Side-chain replacements in a nanobody against an HMA domain-containing protein

The target is an HMA domain-containing protein from Peptoniphilaceae, or possibly one domain of it: MKVKYKVESDDLCPNCAAKIEEAVKKIDGVNDANLSFLTLKLKMELADGANEDAIFDEANRLADKLEPGTVLVR

The starting binder is a nanobody of 117 residues: EVQLVESGGGLVQPGGSLTLSCAASGFTGTFYFMAWYRQAPGKKRELVAEIGYDGSSTYMKSVKGRFTISRDNAKNSVYLQMNSLRAEDTAVYYCAAEGAYDRRAYWGQGTLVTVSS

Predicted structure:
């Protein structure tokens, strides 16, 4: 199952995007993730039966933790 | 030296079609995200369409259903098929790409699309 989120941030640097992307890949139920600092899109492939709401909340927490002020929007 | 080169711009009548192409030279890696942006006179540059490494794409609302983005990973190229063109689509169109390994943005010089009768 593929999901896409908009990334809202005033200044998302390439290294910051890479750190968030790596962290999101480690969330249980996430098979793959790609975050672009250029287009400000986060794309994830979720395992079958994954809880998207729980994954979204954890990904949003990680984004703000690693780069304060970064918000994922459905 | 990495260069993105756009082609396919020009003058077209309303309702017409154009295909924009963008090819990279001097780049031996892979692009993560590739995109088309446009900028009309007096306006901010806006994202028209993007396509990820996995082929998934997103479009701005006003072009969805009329424009199609595609990529050829073997050629490091991105394309924009523009159908049902309108006067408001008149802009300089820019190719952009994000390098997968260096995580840098690369931009083309732009190609002008004019939609006028």
């Amino acid at each position: 199952m593929k999901v896409k989120y908009k990334v809202e941030s005033d200044d998302l640097c390439p290294n910051c995007a890479a750190k968030i992307e790596e962290a999101v890949k480690k969330i249980d139920g996430v098979n793959d993730a790609n975050l672009s600092f250029l287009t400000l899109k986060l794309k994830m492939e979720l395992a079958d039966g994954a809880n998207e709401d729980a994954i979204f909340d954890e990904a949003n927490r990680l984004a703000d933790k690693l780069e304060p002020g970064t918000v994922l929007v459905r | 030296e990495v260069q993105l080169v756009e082609s396919g711009g020009g003058l077209v009548q309303p309702g017409g079609s154009l295909t924009l192409s963008c090819a990279a030279s001097g780049f031996t890696g892979t692009f993560y995200f590739m995109a088309w942006y446009r900028q009309a006179p007096g306006k901010k540059r806006e994202l028209v369409a993007e396509i990820g490494y996995d082929g998934s794409s997103t479009y701005m609302k006003s072009v969805k259903g009329r424009f199609t983005i595609s990529r050829d990973n073997a050629k490091n190229s991105v394309y924009l098929q523009m159908n049902s063109l309108r006067a408001e689509d008149t802009a300089v169109y820019y190719c952009a790409a994000e390098g997968a390994y260096d995580r840098r943005a690369y931009w083309g010089q732009g190609t002008l699309v004019t939609v006028s009768s």

The site on the target takes in strand residues Lys2, Lys4, Asn34, Leu35, Ser36, Lys41 and Lys43, loop residues Phe37, Leu38 and Thr39, and Pro14 in a helix. All structures and binding outcomes here are computed, not measured. Numbering runs sequentially along each chain, without an antibody scheme. Each mutant is made from the template, meaning the best design so far.

How does the pair S57Y and T58Y alter the way the binder recognises the target?

Result: Predicted recognition worsens. Two small hydroxyl side chains in CDR2 become bulky aromatics. Neither the starting design nor this mutant can be placed reliably on the target, so there are no contacts to explain the decline.

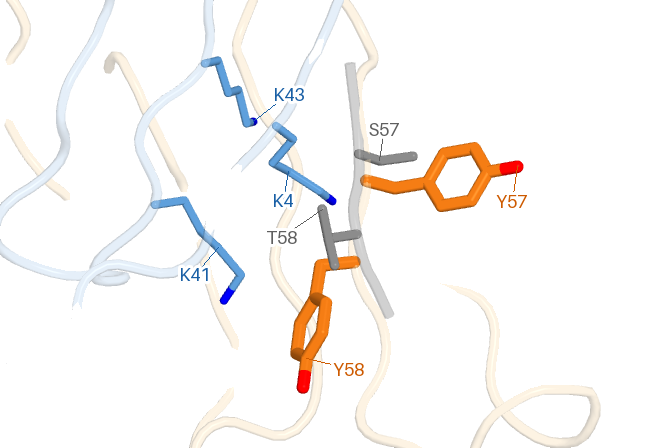
S57Y and T58Y near target Lys4, Lys41 and Lys43, with old side chains gray, new ones orange and target residues blue. These views use one predicted model apiece and draw its polar contacts as dashes; only those that persist from model to model count as bonds in the text.

Do A35L and R104H hurt binding?

Result: Yes, they are predicted to hurt it. The first enlarges a CDR1 side chain, and the second largely removes a positive charge from CDR3. The binding geometry remains uncertain, leaving the cause unknown, and the starting design stays the template.

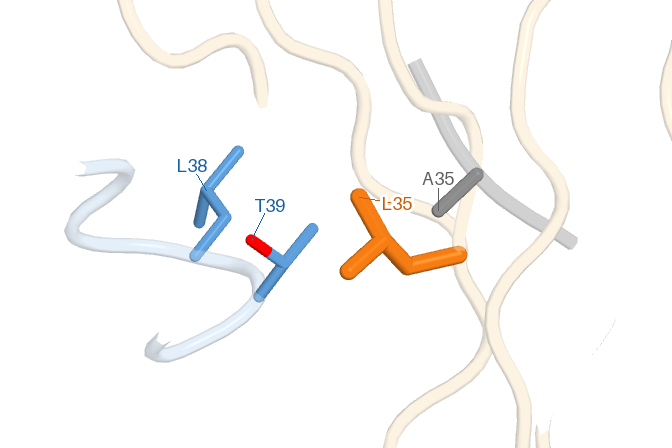
A35L beside target Leu38 and Thr39.

Compare the mutant carrying F33V and S56D with the template: which binds the target more tightly?

Result: The mutant, by a large predicted margin. A well-defined complex now appears, in which Val33 of CDR1 rests against target Thr39 and Asp56 of CDR2 forms a salt bridge with target Lys4. Valine plausibly fits where phenylalanine is too large, while aspartate complements a lysine-rich surface, though their shares of the gain cannot be separated. Both replacements enter the template.

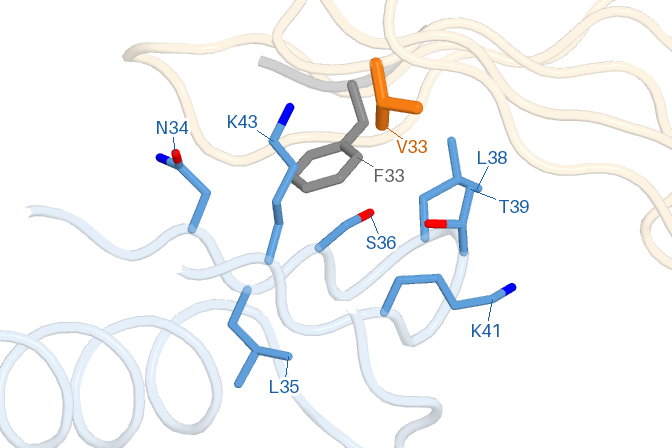
F33V among target Asn34, Ser36, Leu38, Thr39 and Lys41.

Assume E50Y and R103G are introduced. Is binding predicted to drop?

Result: Yes, it is predicted to drop steeply. In the template, Glu50 of CDR2 lies against target Thr39, hydrogen-bonds to it and pairs with target Lys41. Arg103 of CDR3 only grazes the target around Pro14, Glu21 and Phe37. The mutant has no dependable placement, and losing the well-connected glutamate seems the likelier cause.

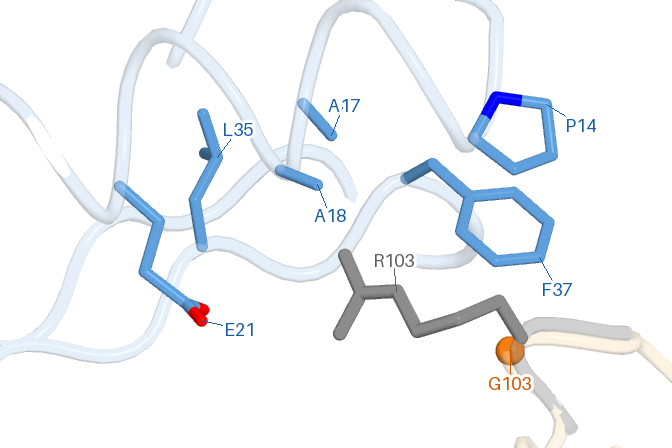
R103G laid onto the earlier design's pose, near target Pro14, Glu21, Leu35 and Phe37.

How would A35L with D56E change the interaction with the target?

Result: It would greatly weaken the modelled interaction. Binder Ala35 just reaches target Thr39, so leucine may lack room. Glutamate keeps the charge of binder Asp56, but its extra length may suit the salt bridge to target Lys4 less well. The mutant's structure is too uncertain to check either idea.

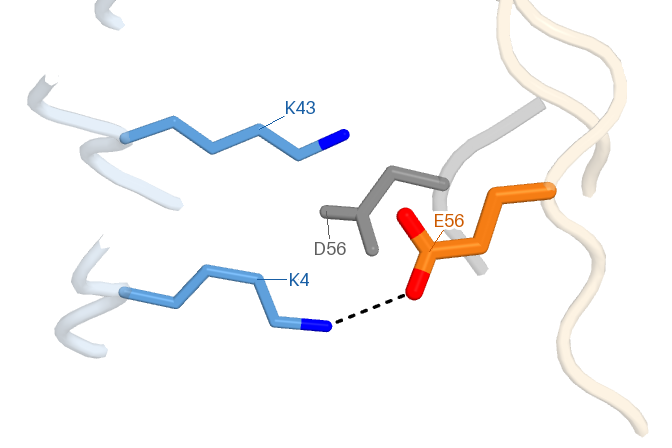
D56E with target Lys4 and Lys43.

How do D56R and R103L alter recognition of the target?

Result: Computed recognition becomes far worse. The binder aspartate that pairs with target Lys4 turns positive, which probably swaps attraction for repulsion. Leucine also replaces the loosely engaged binder Arg103, and its part in the loss is unclear. No convincing complex emerges.

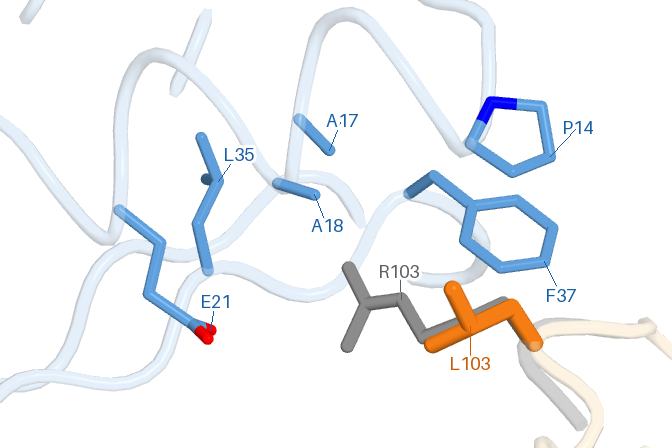
R103L superimposed on the earlier design's pose, with target Pro14, Ala17, Ala18 and Phe37.

Do D54S and R103Y hurt binding?

Result: Yes, predicted binding suffers badly. Serine cannot supply the charge with which Asp54 of CDR2 pairs with target Lys2, and a rigid ring at binder position 103 may fit poorly where flexible arginine skims the surface. Either could explain why the mutant finds no settled orientation.

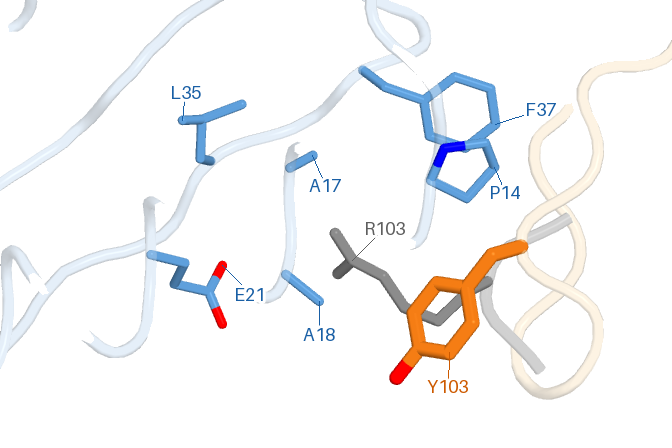
R103Y near target Pro14, Glu21, Leu35 and Phe37.

Set the mutant with E50Q and R103Y beside the template: which binds more tightly?

Result: The template is predicted to, by far. Glutamine keeps the size of binder Glu50 and can still hydrogen-bond, but cannot form its salt bridge to target Lys41. This suggests that the charge matters, although the tyrosine at binder position 103 could also be responsible, and the mutant cannot be positioned with confidence.

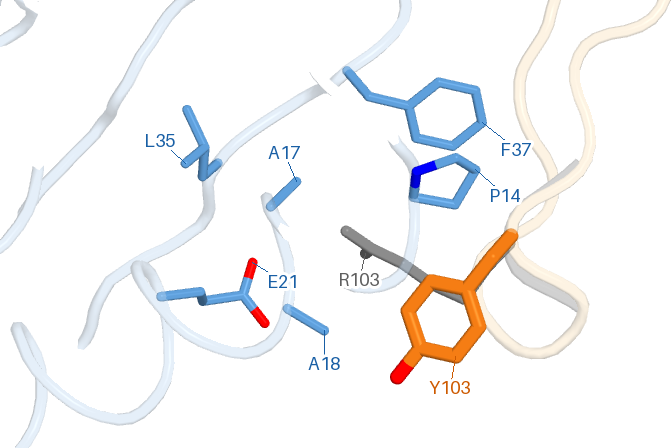
R103Y laid onto the earlier design's pose, among target Pro14, Ala17, Glu21 and Phe37.

Suppose Y32M is introduced. Is binding predicted to drop?

Result: No, it is predicted to rise. Tyr32 of CDR1 brushes target Glu21 and Asn34, whereas methionine lightly meets target Asn34, Leu35 and Ser36. Meanwhile binder Arg103 gains a salt bridge to target Glu21. The benefit may therefore be indirect, with removal of the ring giving the arginine access. Met32 joins the template.

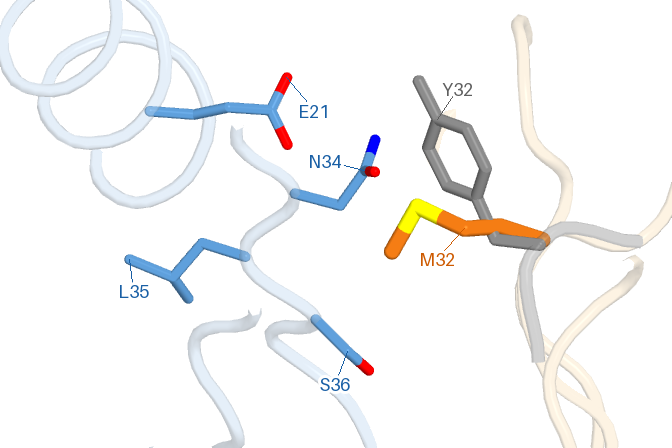
Y32M with target Glu21, Asn34, Leu35 and Ser36.

How would M32N together with R103G change the interaction?

Result: It would strengthen the predicted interaction. Binder Asn32 hydrogen-bonds to target Asn34, which methionine only brushes. Binder Gly103 gives up arginine's salt bridge to target Glu21 and its hydrogen bond to the target Leu35 backbone, leaving faint contact with target Pro14 and Phe37.

Other contacts shift too. Binder Val33 settles against target Ser36, binder Glu50 moves its salt bridge from target Lys41 to Lys43, and binder Asp56 gains a backbone hydrogen bond to that same Lys43. Binder Thr58 loses a hydrogen bond to target Lys4, and binder Ala105 its packing against target Phe37. The smaller side chains may let the nanobody seat better, but neither can be credited alone. Both pass into the template.

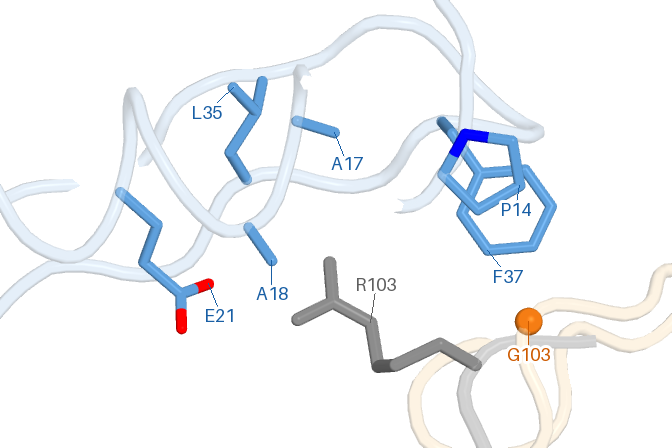
R103G with target Pro14, Glu21, Leu35 and Phe37.

How does T58Y alter the way the binder recognises the target?

Result: Modelled recognition worsens sharply. Thr58 of CDR2 sits at the edge of contact with target Lys4, Lys41 and Lys43. Tyrosine presses against target Lys41, and binder Asp54 gains a salt bridge to target Lys43, but that lysine loses its salt bridge with binder Glu50 and its backbone hydrogen bond with binder Asp56. The ring seems to disturb a polar network worth more than the added packing.

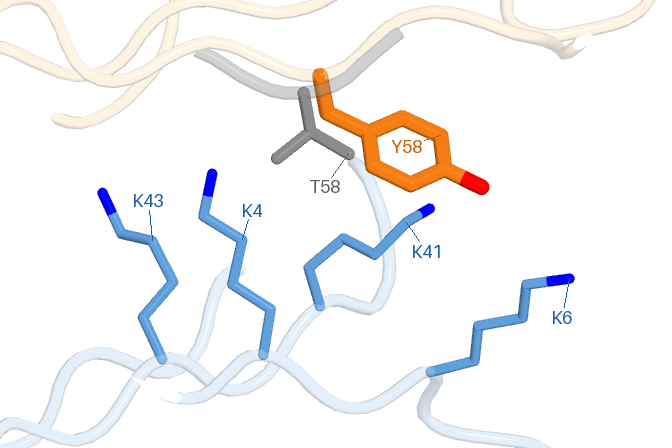
T58Y among target Lys4, Lys6, Lys41 and Lys43.

Does E50H hurt binding?

Result: Yes, the predicted loss is large. Binder Glu50 hydrogen-bonds to target Thr39, lies against Thr39 and Lys41, and pairs with Lys43. With histidine, no reliable complex is found. This lone replacement shows that the position matters in itself, probably because a mostly neutral ring cannot stand in for a carboxylate beside lysines.

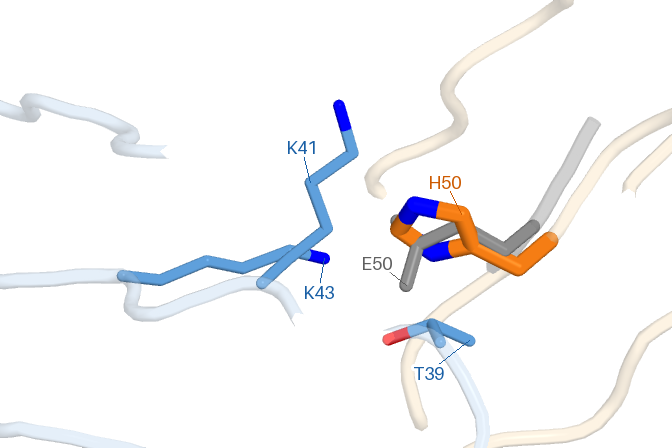
E50H with target Thr39, Lys41 and Lys43.

Compare the mutant bearing E50Y and G103D with the template: which binds more tightly?

Result: The template, by a wide computed margin. Tyrosine removes the binder charge that pairs with target Lys43, while aspartate adds a charge where binder Gly103 borders the nonpolar target Pro14 and Phe37. The mutant's placement is unresolved. Judging from E50H, losing the glutamate could be enough.

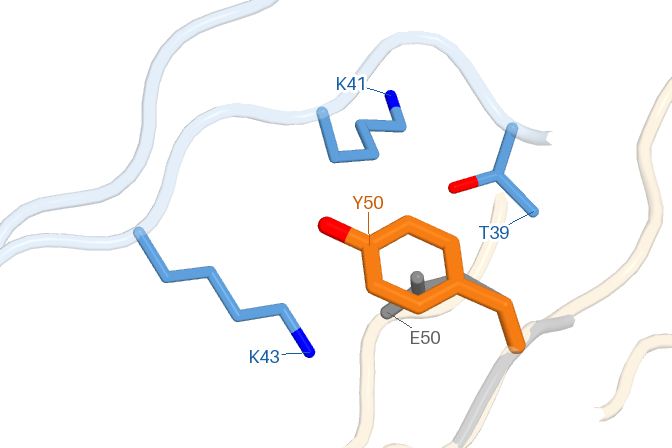
E50Y overlaid on the earlier design's pose, with target Thr39, Lys41 and Lys43.

Assume E98Q and G103D are introduced. Is binding expected to drop?

Result: Yes, a large drop is expected. Glu98 of CDR3 nestles against target Ser36, Phe37 and Leu38, hydrogen-bonding to the serine and to the backbone of the other two. Glutamine swaps an accepting oxygen for a donor group, which may spoil that arrangement. The mutant has no clear binding mode, and the new aspartate may share the blame.

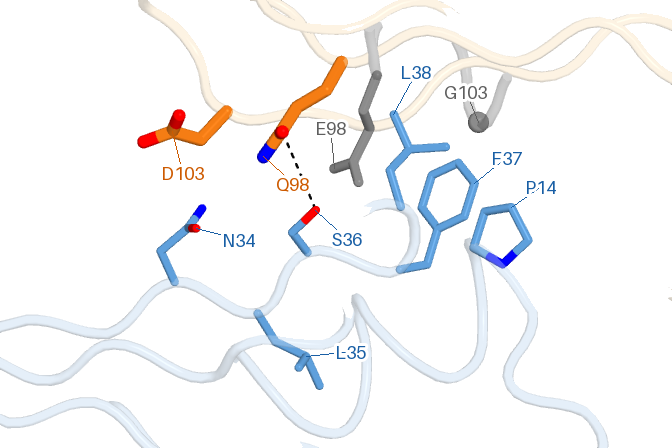
E98Q and G103D near target Pro14, Ser36, Phe37 and Leu38.

How would D56S with E98Q change the interaction?

Result: It would weaken it severely, according to the prediction. Binder Asp56 forms salt bridges with target Lys4 and Lys43, and binder Glu98 holds the target from Ser36 to Leu38. Neutralising both plausibly loosens two separate anchors, and no trustworthy pose remains. The cost of each alone is unknown.

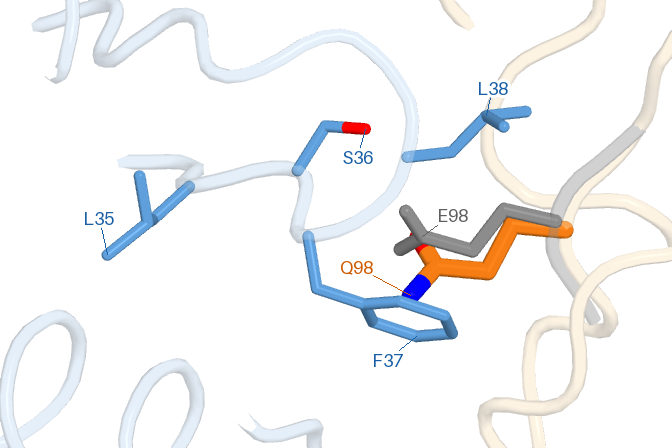
E98Q laid onto the earlier design's pose, with target Leu35, Ser36, Phe37 and Leu38.

How does A97E alter recognition of the target?

Result: Predicted recognition is much worse. Alanine and glutamate at this CDR3 position both make only marginal contact with target Leu38, which explains little. However, binder Tyr37 loses its packing against that leucine, and binder Asp56 its packing against target Lys43. The larger, charged side chain may distort the nanobody's binding face.

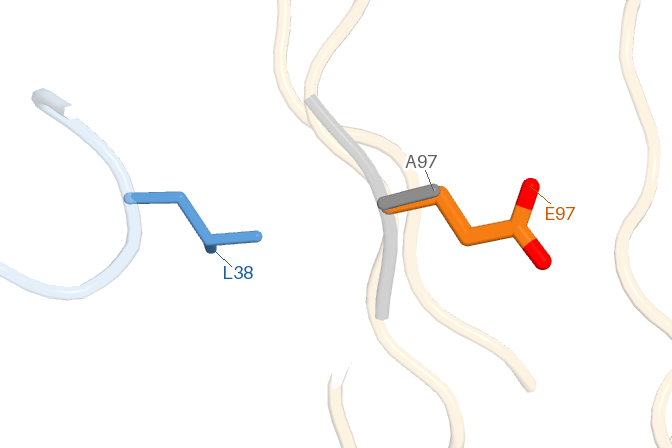
A97E beside target Leu38.

Do E50K and R104S hurt binding?

Result: Yes, they do heavy damage to modelled binding. Lysine reverses the charge of binder Glu50 next to target Lys41 and Lys43, making repulsion likely. Arg104 of CDR3 only skims target Phe37, so its replacement may matter less, though the mutant's own contacts cannot be established.

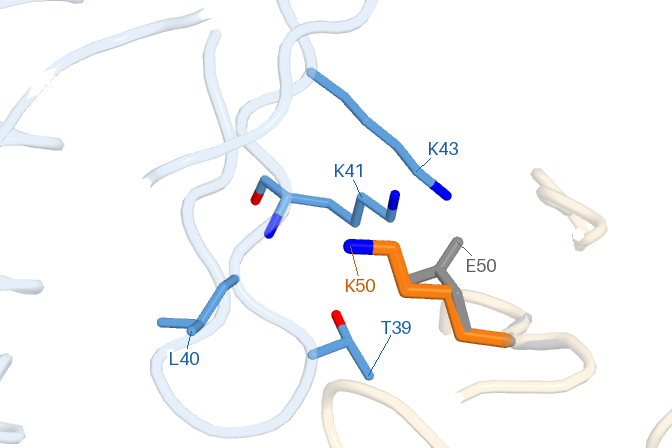
E50K superimposed on the earlier design's pose, with target Thr39, Leu40, Lys41 and Lys43.

The best design overall carries Y32N, F33V, S56D and R103G relative to the start. It is predicted to bind far better, through a confidently modelled interface.

Its sequence is: EVQLVESGGGLVQPGGSLTLSCAASGFTGTFNVMAWYRQAPGKKRELVAEIGYDGDSTYMKSVKGRFTISRDNAKNSVYLQMNSLRAEDTAVYYCAAEGAYDGRAYWGQGTLVTVSS

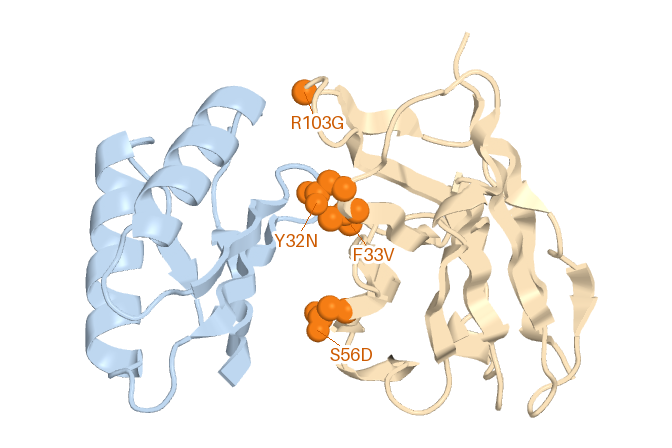
The whole final complex, with the target pale blue, the binder pale orange and side chains that differ from the start as orange spheres.

What does this target want from a binder? The predictions favor an acidic CDR2 facing the target's lysines: binder Glu50 for Lys43 and nearby Thr39, binder Asp54 for Lys2, and binder Asp56 for Lys4 and Lys43. Binder Ser57 adds a backbone hydrogen bond to target Lys4. Among these acids, the evidence is most direct for Glu50.

At the target's loop, they favor a carboxylate at binder position 98 to accept hydrogen bonds, with close packing around it. Binder Tyr37, Ala96 and Trp107 surround target Leu38, the tyrosine also bonding to its backbone, and binder Leu47 meets target Thr39. In CDR1 they favor a short polar Asn32 facing target Asn34 and a compact Val33 against target Ser36, accompanied by Gly103 in CDR3.

The predictions disfavor neutralising or reversing the interface acids, an aromatic tyrosine at binder position 58, and glutamate at 97. Leucine at 35, glutamate at 56 and tyrosine, leucine or aspartate at 103 also look unpromising, though each appears only alongside another replacement.